# Fitting a nanobody to bacterial single-stranded DNA-binding protein

The site on this target, bacterial single-stranded DNA-binding protein, posed a problem of mixed chemistry. A short helix carried acidic and basic side chains close together, so a charge attracted by one could be repelled by its neighbor. Beside it, a strand and turn offered a tyrosine ring and exposed backbone, which call for close packing and well-placed hydrogen bonds.

Target sequence: MFSQTFSIKERKKKVSEITIAGNLGQQPELRYAQSGKANVRLSVAVTTGRDDTKQTHWFEVKCWDTLAERMSELSKGTRVIVKGRMKEDSWETKDGQKRTKLCLYADEAGPSYRWEERGSVKQDNQAVQAVQRGFDSDQEPF

Starting nanobody (VHH): QVQLQESGGGLVQAGGSLRLSCAASGNTSRIYAMGWYRQAPGKEREFVAAINRIGQTNYADSVKGRFTISRDNAKNTVYLQMNSLKPEDTAVYYCASNGQKYWGQGTQVTVSS

All structures and binding effects below are model predictions, and experiments might show something different. Residues are numbered sequentially along each chain, not by an antibody scheme.

In the starting design, binder Y32, A33, R53 and G99 met the target helix at E69, R70 and E73. Binder Y37, E46, F47, A50 and N58 met the target's strand and turn at Y32, Q34 and G36. Both chains had a tyrosine at position 32. Each new design was made from the best design so far and compared with it, and all replacements were in the binder.

## Design 1

With N98→M + Y102→H, predicted affinity was much lower than for the starting design. In CDR3, N98 had only grazed target T66 and E69, whereas methionine lay against target Y32 in a shifted pose. Binder E46 gained packing on target Q34, but binder F47 lost it on target G36. Position 102 had no stable contact with either side chain. The longer, nonpolar methionine may have favored a poorer orientation.

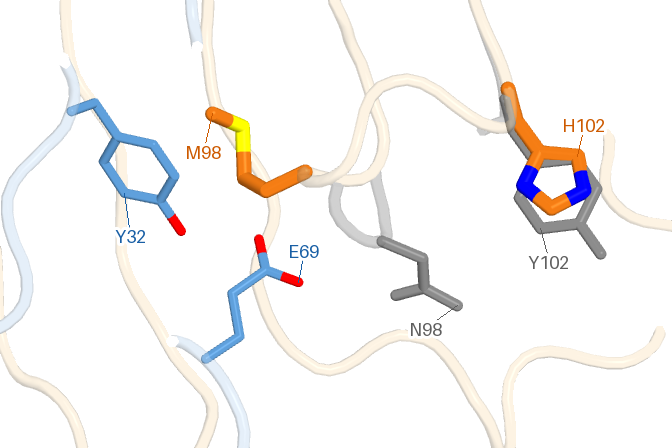
N98→M + Y102→H near target Y32 and E69, with the old binder laid onto the new pose, old side chains gray, new ones orange and target residues blue. In every panel, a dashed line is a polar contact in that particular model; some don't hold up in repeat predictions, and the text doesn't count them.

## Design 2

S29→R + Y32→D was predicted to be neutral. In CDR1, aspartate kept the tyrosine's packing against target R70 and added a salt bridge to it, but also sat near the negative target E73. Attraction and repulsion may have cancelled. The pose moved, adding contacts from binder N52 and R53 to the helix, while position 29 stayed free. The starting design was kept.

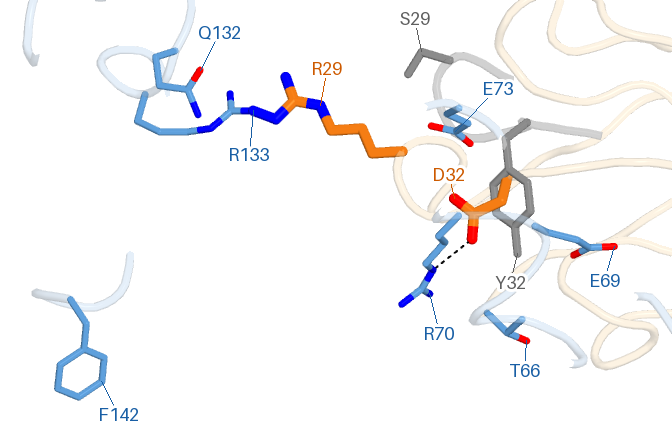
Y32→D + S29→R, with target T66, E69, R70 and E73.

## Design 3

N27→T + M34→I + N98→L was expected to give a much weaker binder. Neither CDR1 position, 27 or 34, engaged the target before or after. Leucine 98 pressed against target T66 and E69, which asparagine had only brushed, and the pose shifted. A hydrophobic group may be a poor partner for that polar patch, although effects of the other replacements within the nanobody could not be excluded.

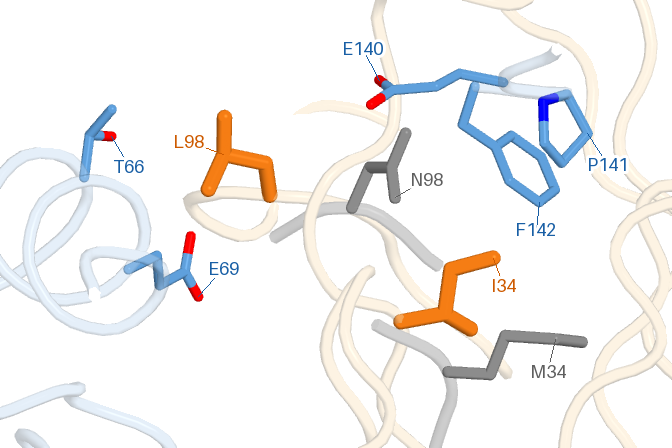
N98→L + M34→I, with target T66, E69 and E140 to F142.

## Design 4

N27→R + S29→Y left predicted affinity essentially unchanged and was not carried forward. The pose moved, but neither CDR1 position held a lasting contact in either design. The added charge and aromatic ring apparently found no partner.

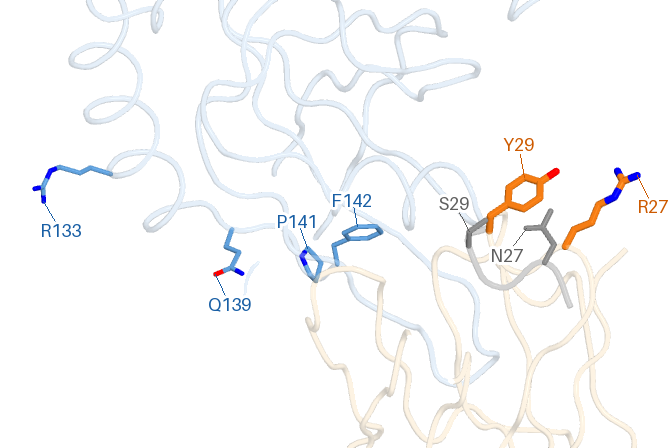
S29→Y + N27→R, with target R133, Q139, P141 and F142.

## Design 5

R30→H + R53→F + N98→V was predicted to be strongly deleterious. The nanobody could not be placed reliably, so its new contacts were unknown. Binder R30 had made no steady contact, but R53 in CDR2 had formed a salt bridge with target E73 that phenylalanine cannot make. That loss and another nonpolar residue at 98 were both plausible causes.

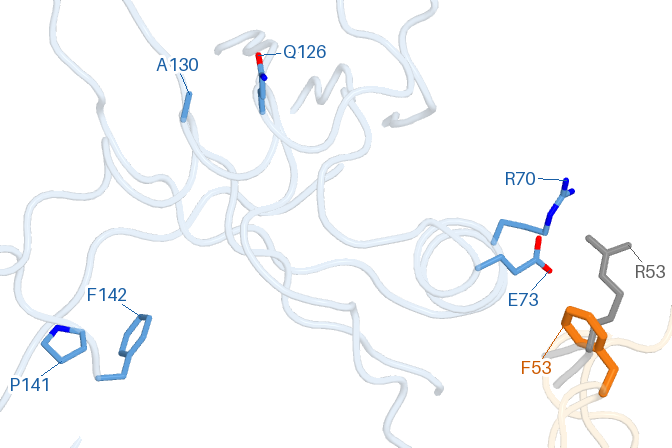
R53→F, with target R70, E73, Q126 and A130.

## Design 6

Predicted affinity was lower with I31→P + Y32→F + N98→R. Binder Y32 had rested on target R70, and phenylalanine lost that contact as the pose shifted. Arginine 98 only skimmed target T66 and E69, as asparagine had, and position 31 remained unengaged. New packing of binder N52 and R53 on target E73 did not make up the difference. Proline may have reshaped CDR1, so the missing hydroxyl could not be blamed alone.

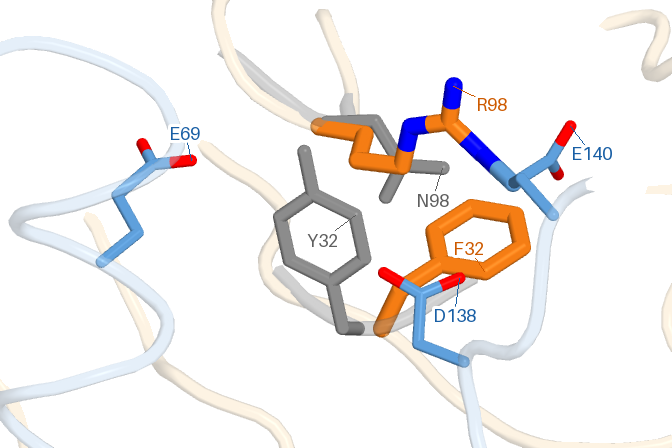
Y32→F + N98→R, with the old binder laid onto the new pose and target E69, D138 and E140 drawn.

## Design 7

The design carrying S29→Q + R30→K was expected to bind about as well as the starting design, which remained the best so far. Both CDR1 side chains stayed polar, and position 30 stayed positive. Despite a change in pose, neither settled against the target.

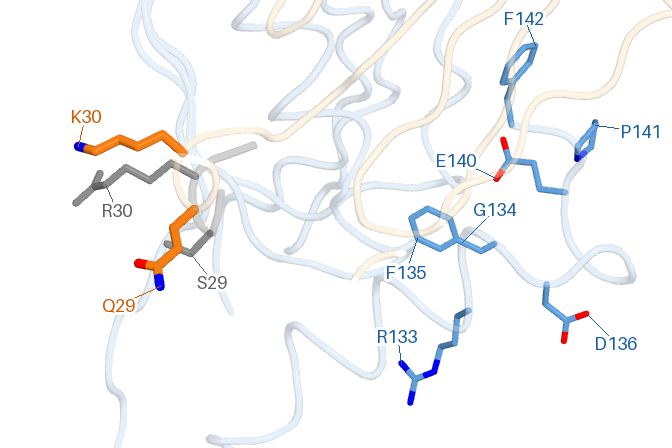
R30→K + S29→Q, with target R133 to D136 and E140 to F142.

## Design 8

R53→N + Y102→R was predicted to be deleterious. The short, neutral asparagine scarcely reached target E73 in the altered pose, and the salt bridge was gone. Position 102 still had no partner. Arginine 53 had also been near the positive target R70, so the result suggested that its attraction to E73 outweighed that repulsion.

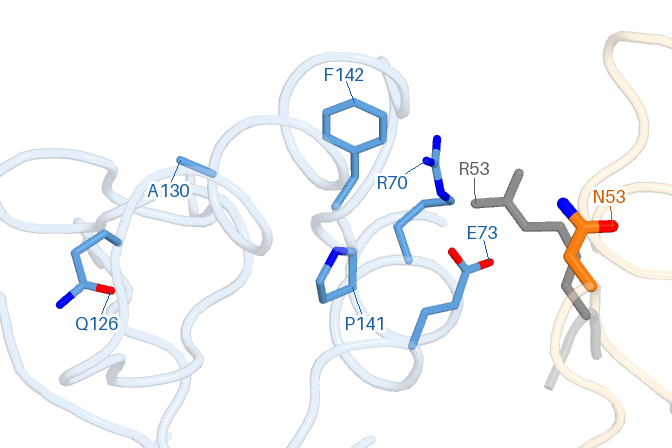
R53→N, with target R70, E73, Q126 and A130.

## Design 9

S29→L + I54→S + Y102→W lowered predicted affinity. In CDR2, I54 had lightly touched target Q27, S72 and E73. Serine lost those contacts, and the pose shifted. Positions 29 and 102 stayed out of steady contact. The shorter reach at 54 may have mattered, but such faint contacts explained the result poorly.

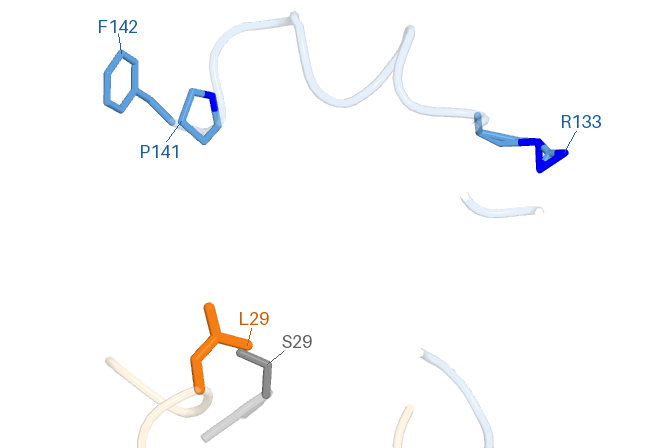
S29→L, with target R133, P141 and F142.

## Design 10

With I54→K + G55→L + G99→A, predicted affinity was higher, and this became the best design so far. In a shifted pose, lysine 54 lay along target E73 and hydrogen-bonded to its backbone. Alanine 99 kept glycine's backbone hydrogen bond to target E69 and added packing against target D65 and T66. Position 55 made no stable contact. A long, positive side chain beside a glutamate and a methyl group filling a small gap could each have helped, but neither was tested alone.

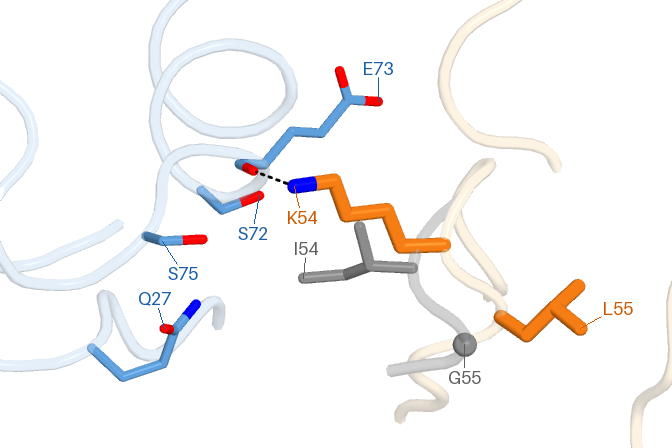
I54→K + G55→L, with target Q27, S72, E73 and S75.

## Design 11

N27→D + S29→T + A99→R was expected to make a far weaker binder, and no dependable pose emerged. Positions 27 and 29 had lacked steady contacts and had tolerated other replacements. Binder A99, however, had fitted closely against target D65, T66 and E69. Arginine may have been too large there, however suitable its charge looked.

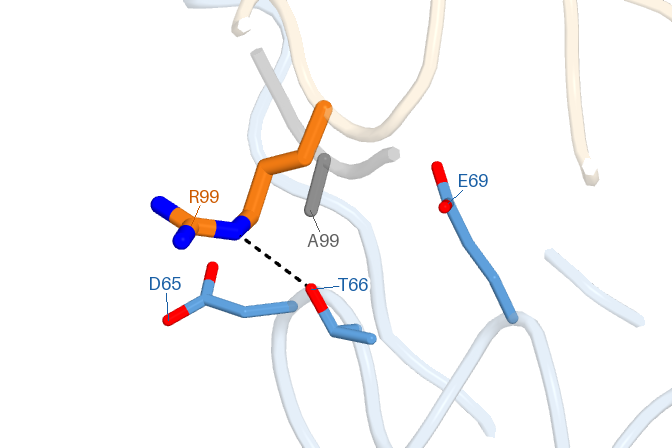
A99→R, with target D65, T66 and E69.

## Design 12

R30→G + T57→P was predicted to be beneficial and was carried forward. Neither position, in CDR1 and CDR2 respectively, held a contact before or after. The gains appeared elsewhere: framework Y37 hydrogen-bonded to the backbone of target G36, and binder R53 packed against target E73. Glycine loosens a backbone and proline restricts it, so an indirect effect on loop shape was plausible.

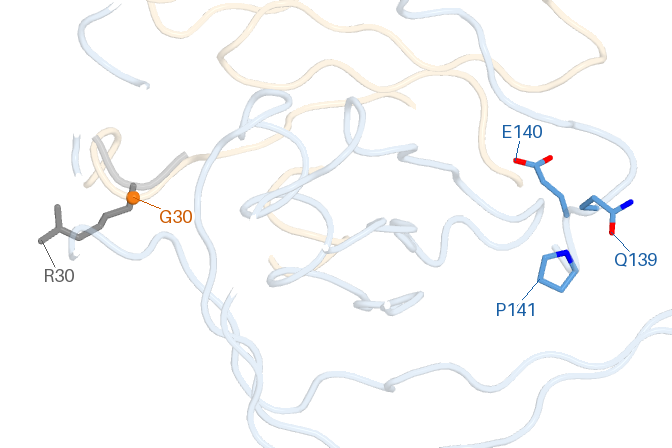
R30→G, with target Q139, E140 and P141.

## Design 13

Y32→L + N58→S was expected to give a stronger binder, which became the best design so far. Binder Y32 had by then packed on target T66 and R70 and hydrogen-bonded to R70. Leucine gave up that bond but extended the packing to target E69, which also gained a hydrogen bond from the backbone of binder A33. In CDR2, serine 58 kept the contact with target Y32 and added a hydrogen bond to the backbone of target L30.

Some contacts were lost, namely binder F47 with target G36, binder N52 with target E73, and the hydrogen bond from binder K54. The smaller side chains may have allowed a closer fit, though their contributions could not be separated.

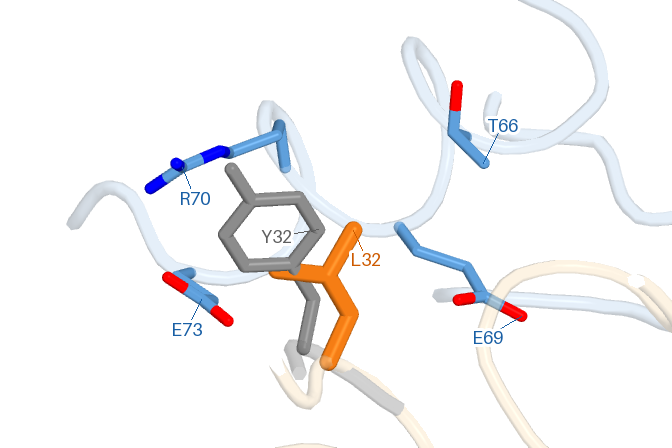
Y32→L, with target T66, E69, R70 and E73.

## Design 14

Predicted affinity was much lower with A33→R + N52→Q + S58→Q, and the complex could not be modelled with confidence. Binder A33, N52 and S58 had hydrogen-bonded to target E69, S72 and L30, respectively. Every replacement lengthened a side chain at a close contact, so crowding was a likely cause.

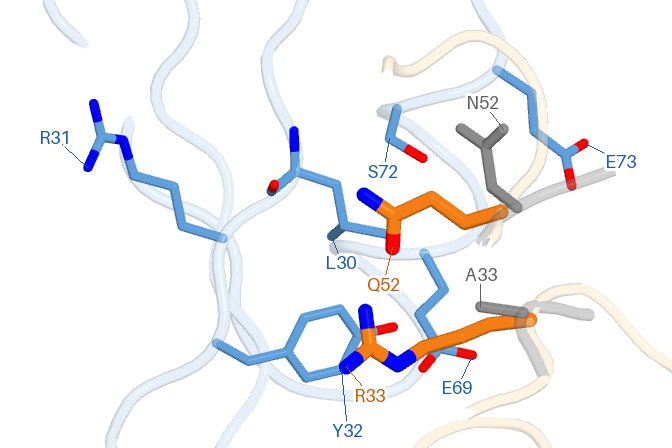
A33→R + N52→Q laid onto the earlier design's pose, with target L30 to Y32, E69, S72 and E73.

## Design 15

A50→S + S58→G was predicted to be highly deleterious. Serine 50 in CDR2 kept alanine's packing on target Y32 and added a hydrogen bond to it. Glycine 58, however, lost serine's contacts with target L30 and Y32, and framework F47 lost both its packing and its backbone hydrogen bond with target Q34. The new bond apparently could not offset a looser hold on the strand and turn.

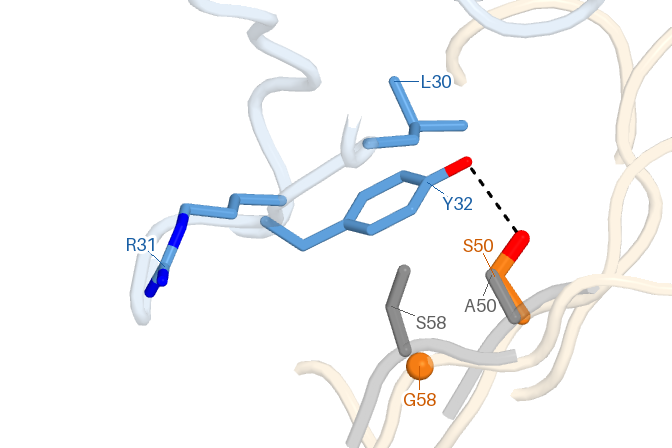
S58→G + A50→S, with target L30, R31 and Y32.

## Design 16

K54→R + S58→E was expected to yield a weaker binder. Arginine 54 still lay against target E73 and restored the hydrogen bond to its backbone. Glutamate 58 packed against target R31 and Y32 but lost the bond to the backbone of target L30. A carboxylate cannot donate a hydrogen bond as serine does, which may have cost more than the conservative change at 54 returned.

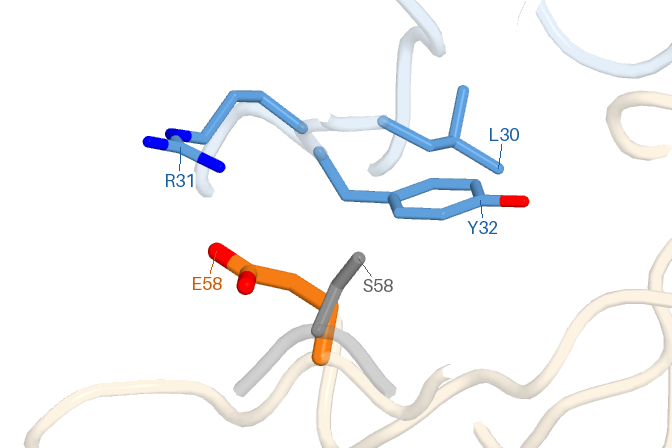
S58→E, with target L30, R31 and Y32.

## Design 17

For N52→S + A99→R, predicted affinity was far lower, and no trustworthy pose was found. Shortening binder N52 may have broken its hydrogen bond to target S72. Arginine 99 had also been present when design 11 lost its pose, which strengthened the inference that the space beside target D65, T66 and E69 could not take it.

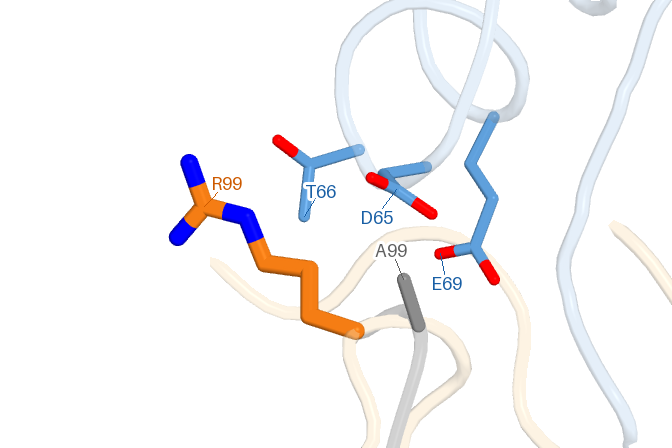
A99→R laid onto the earlier design's pose, with target D65, T66 and E69.

## Design 18

R53→N + N98→D was predicted to be strongly deleterious. Asparagine 53 still packed against target E73, but a hydrogen bond took the place of the salt bridge. At 98, a light, neutral contact gave way to a negative charge near target E69. Both changes probably worsened the electrostatic match with the helix.

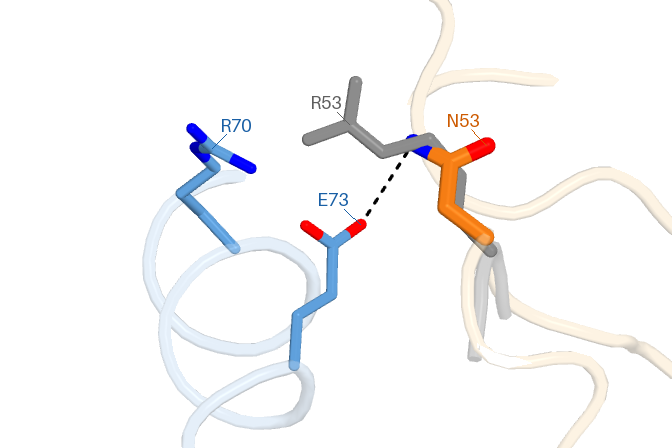
R53→N, with target R70 and E73.

## The best design and what the target favored

Design 13 was the best overall, with much higher predicted affinity than the start and a confidently modelled interface. It carried R30→G + Y32→L + I54→K + G55→L + T57→P + N58→S + G99→A.

Final sequence: QVQLQESGGGLVQAGGSLRLSCAASGNTSGILAMGWYRQAPGKEREFVAAINRKLQPSYADSVKGRFTISRDNAKNTVYLQMNSLKPEDTAVYYCASNAQKYWGQGTQVTVSS

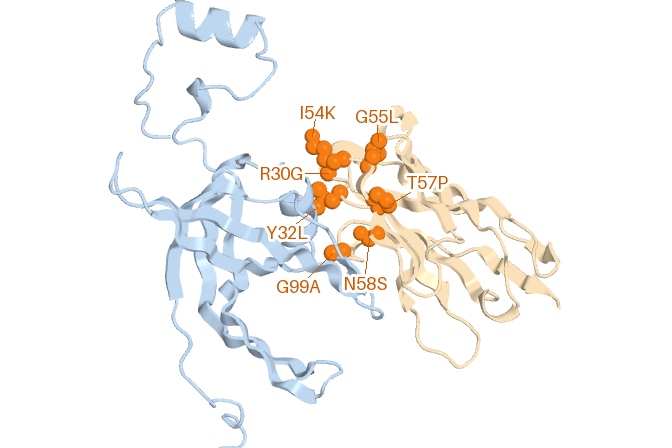
The whole final complex, with the target pale blue, the binder pale orange and side chains that differ from the start as orange spheres.

Along the helix, the predictions favored compact residues at the close contacts. Binder L32 covered target T66, E69 and R70, while binder A33 and A99 hydrogen-bonded to E69 through their backbones. Target E73 was best matched by the long, positive binder R53 and K54, with binder N52 bonding to target S72 alongside.

At the strand and turn, they favored a small hydrogen-bond donor at binder 58, with A50 and F47 packed against target Y32. Binder F47, Y37 and Q100 held the target backbone at Q34 and G36. Away from these contacts, binder G30 and P57 were favored as a pair, while varying positions 27 and 29 brought no predicted gain.

The predictions disfavored designs with arginine at binder 33 or 99, without arginine at 53, or with glycine, glutamine or glutamate in place of S58. Every design that replaced binder N98 or Y102 also had lower predicted affinity, despite their faint or absent contacts. Because replacements always came in groups, these preferences remained inferences, best supported where the same pattern recurred with different partners.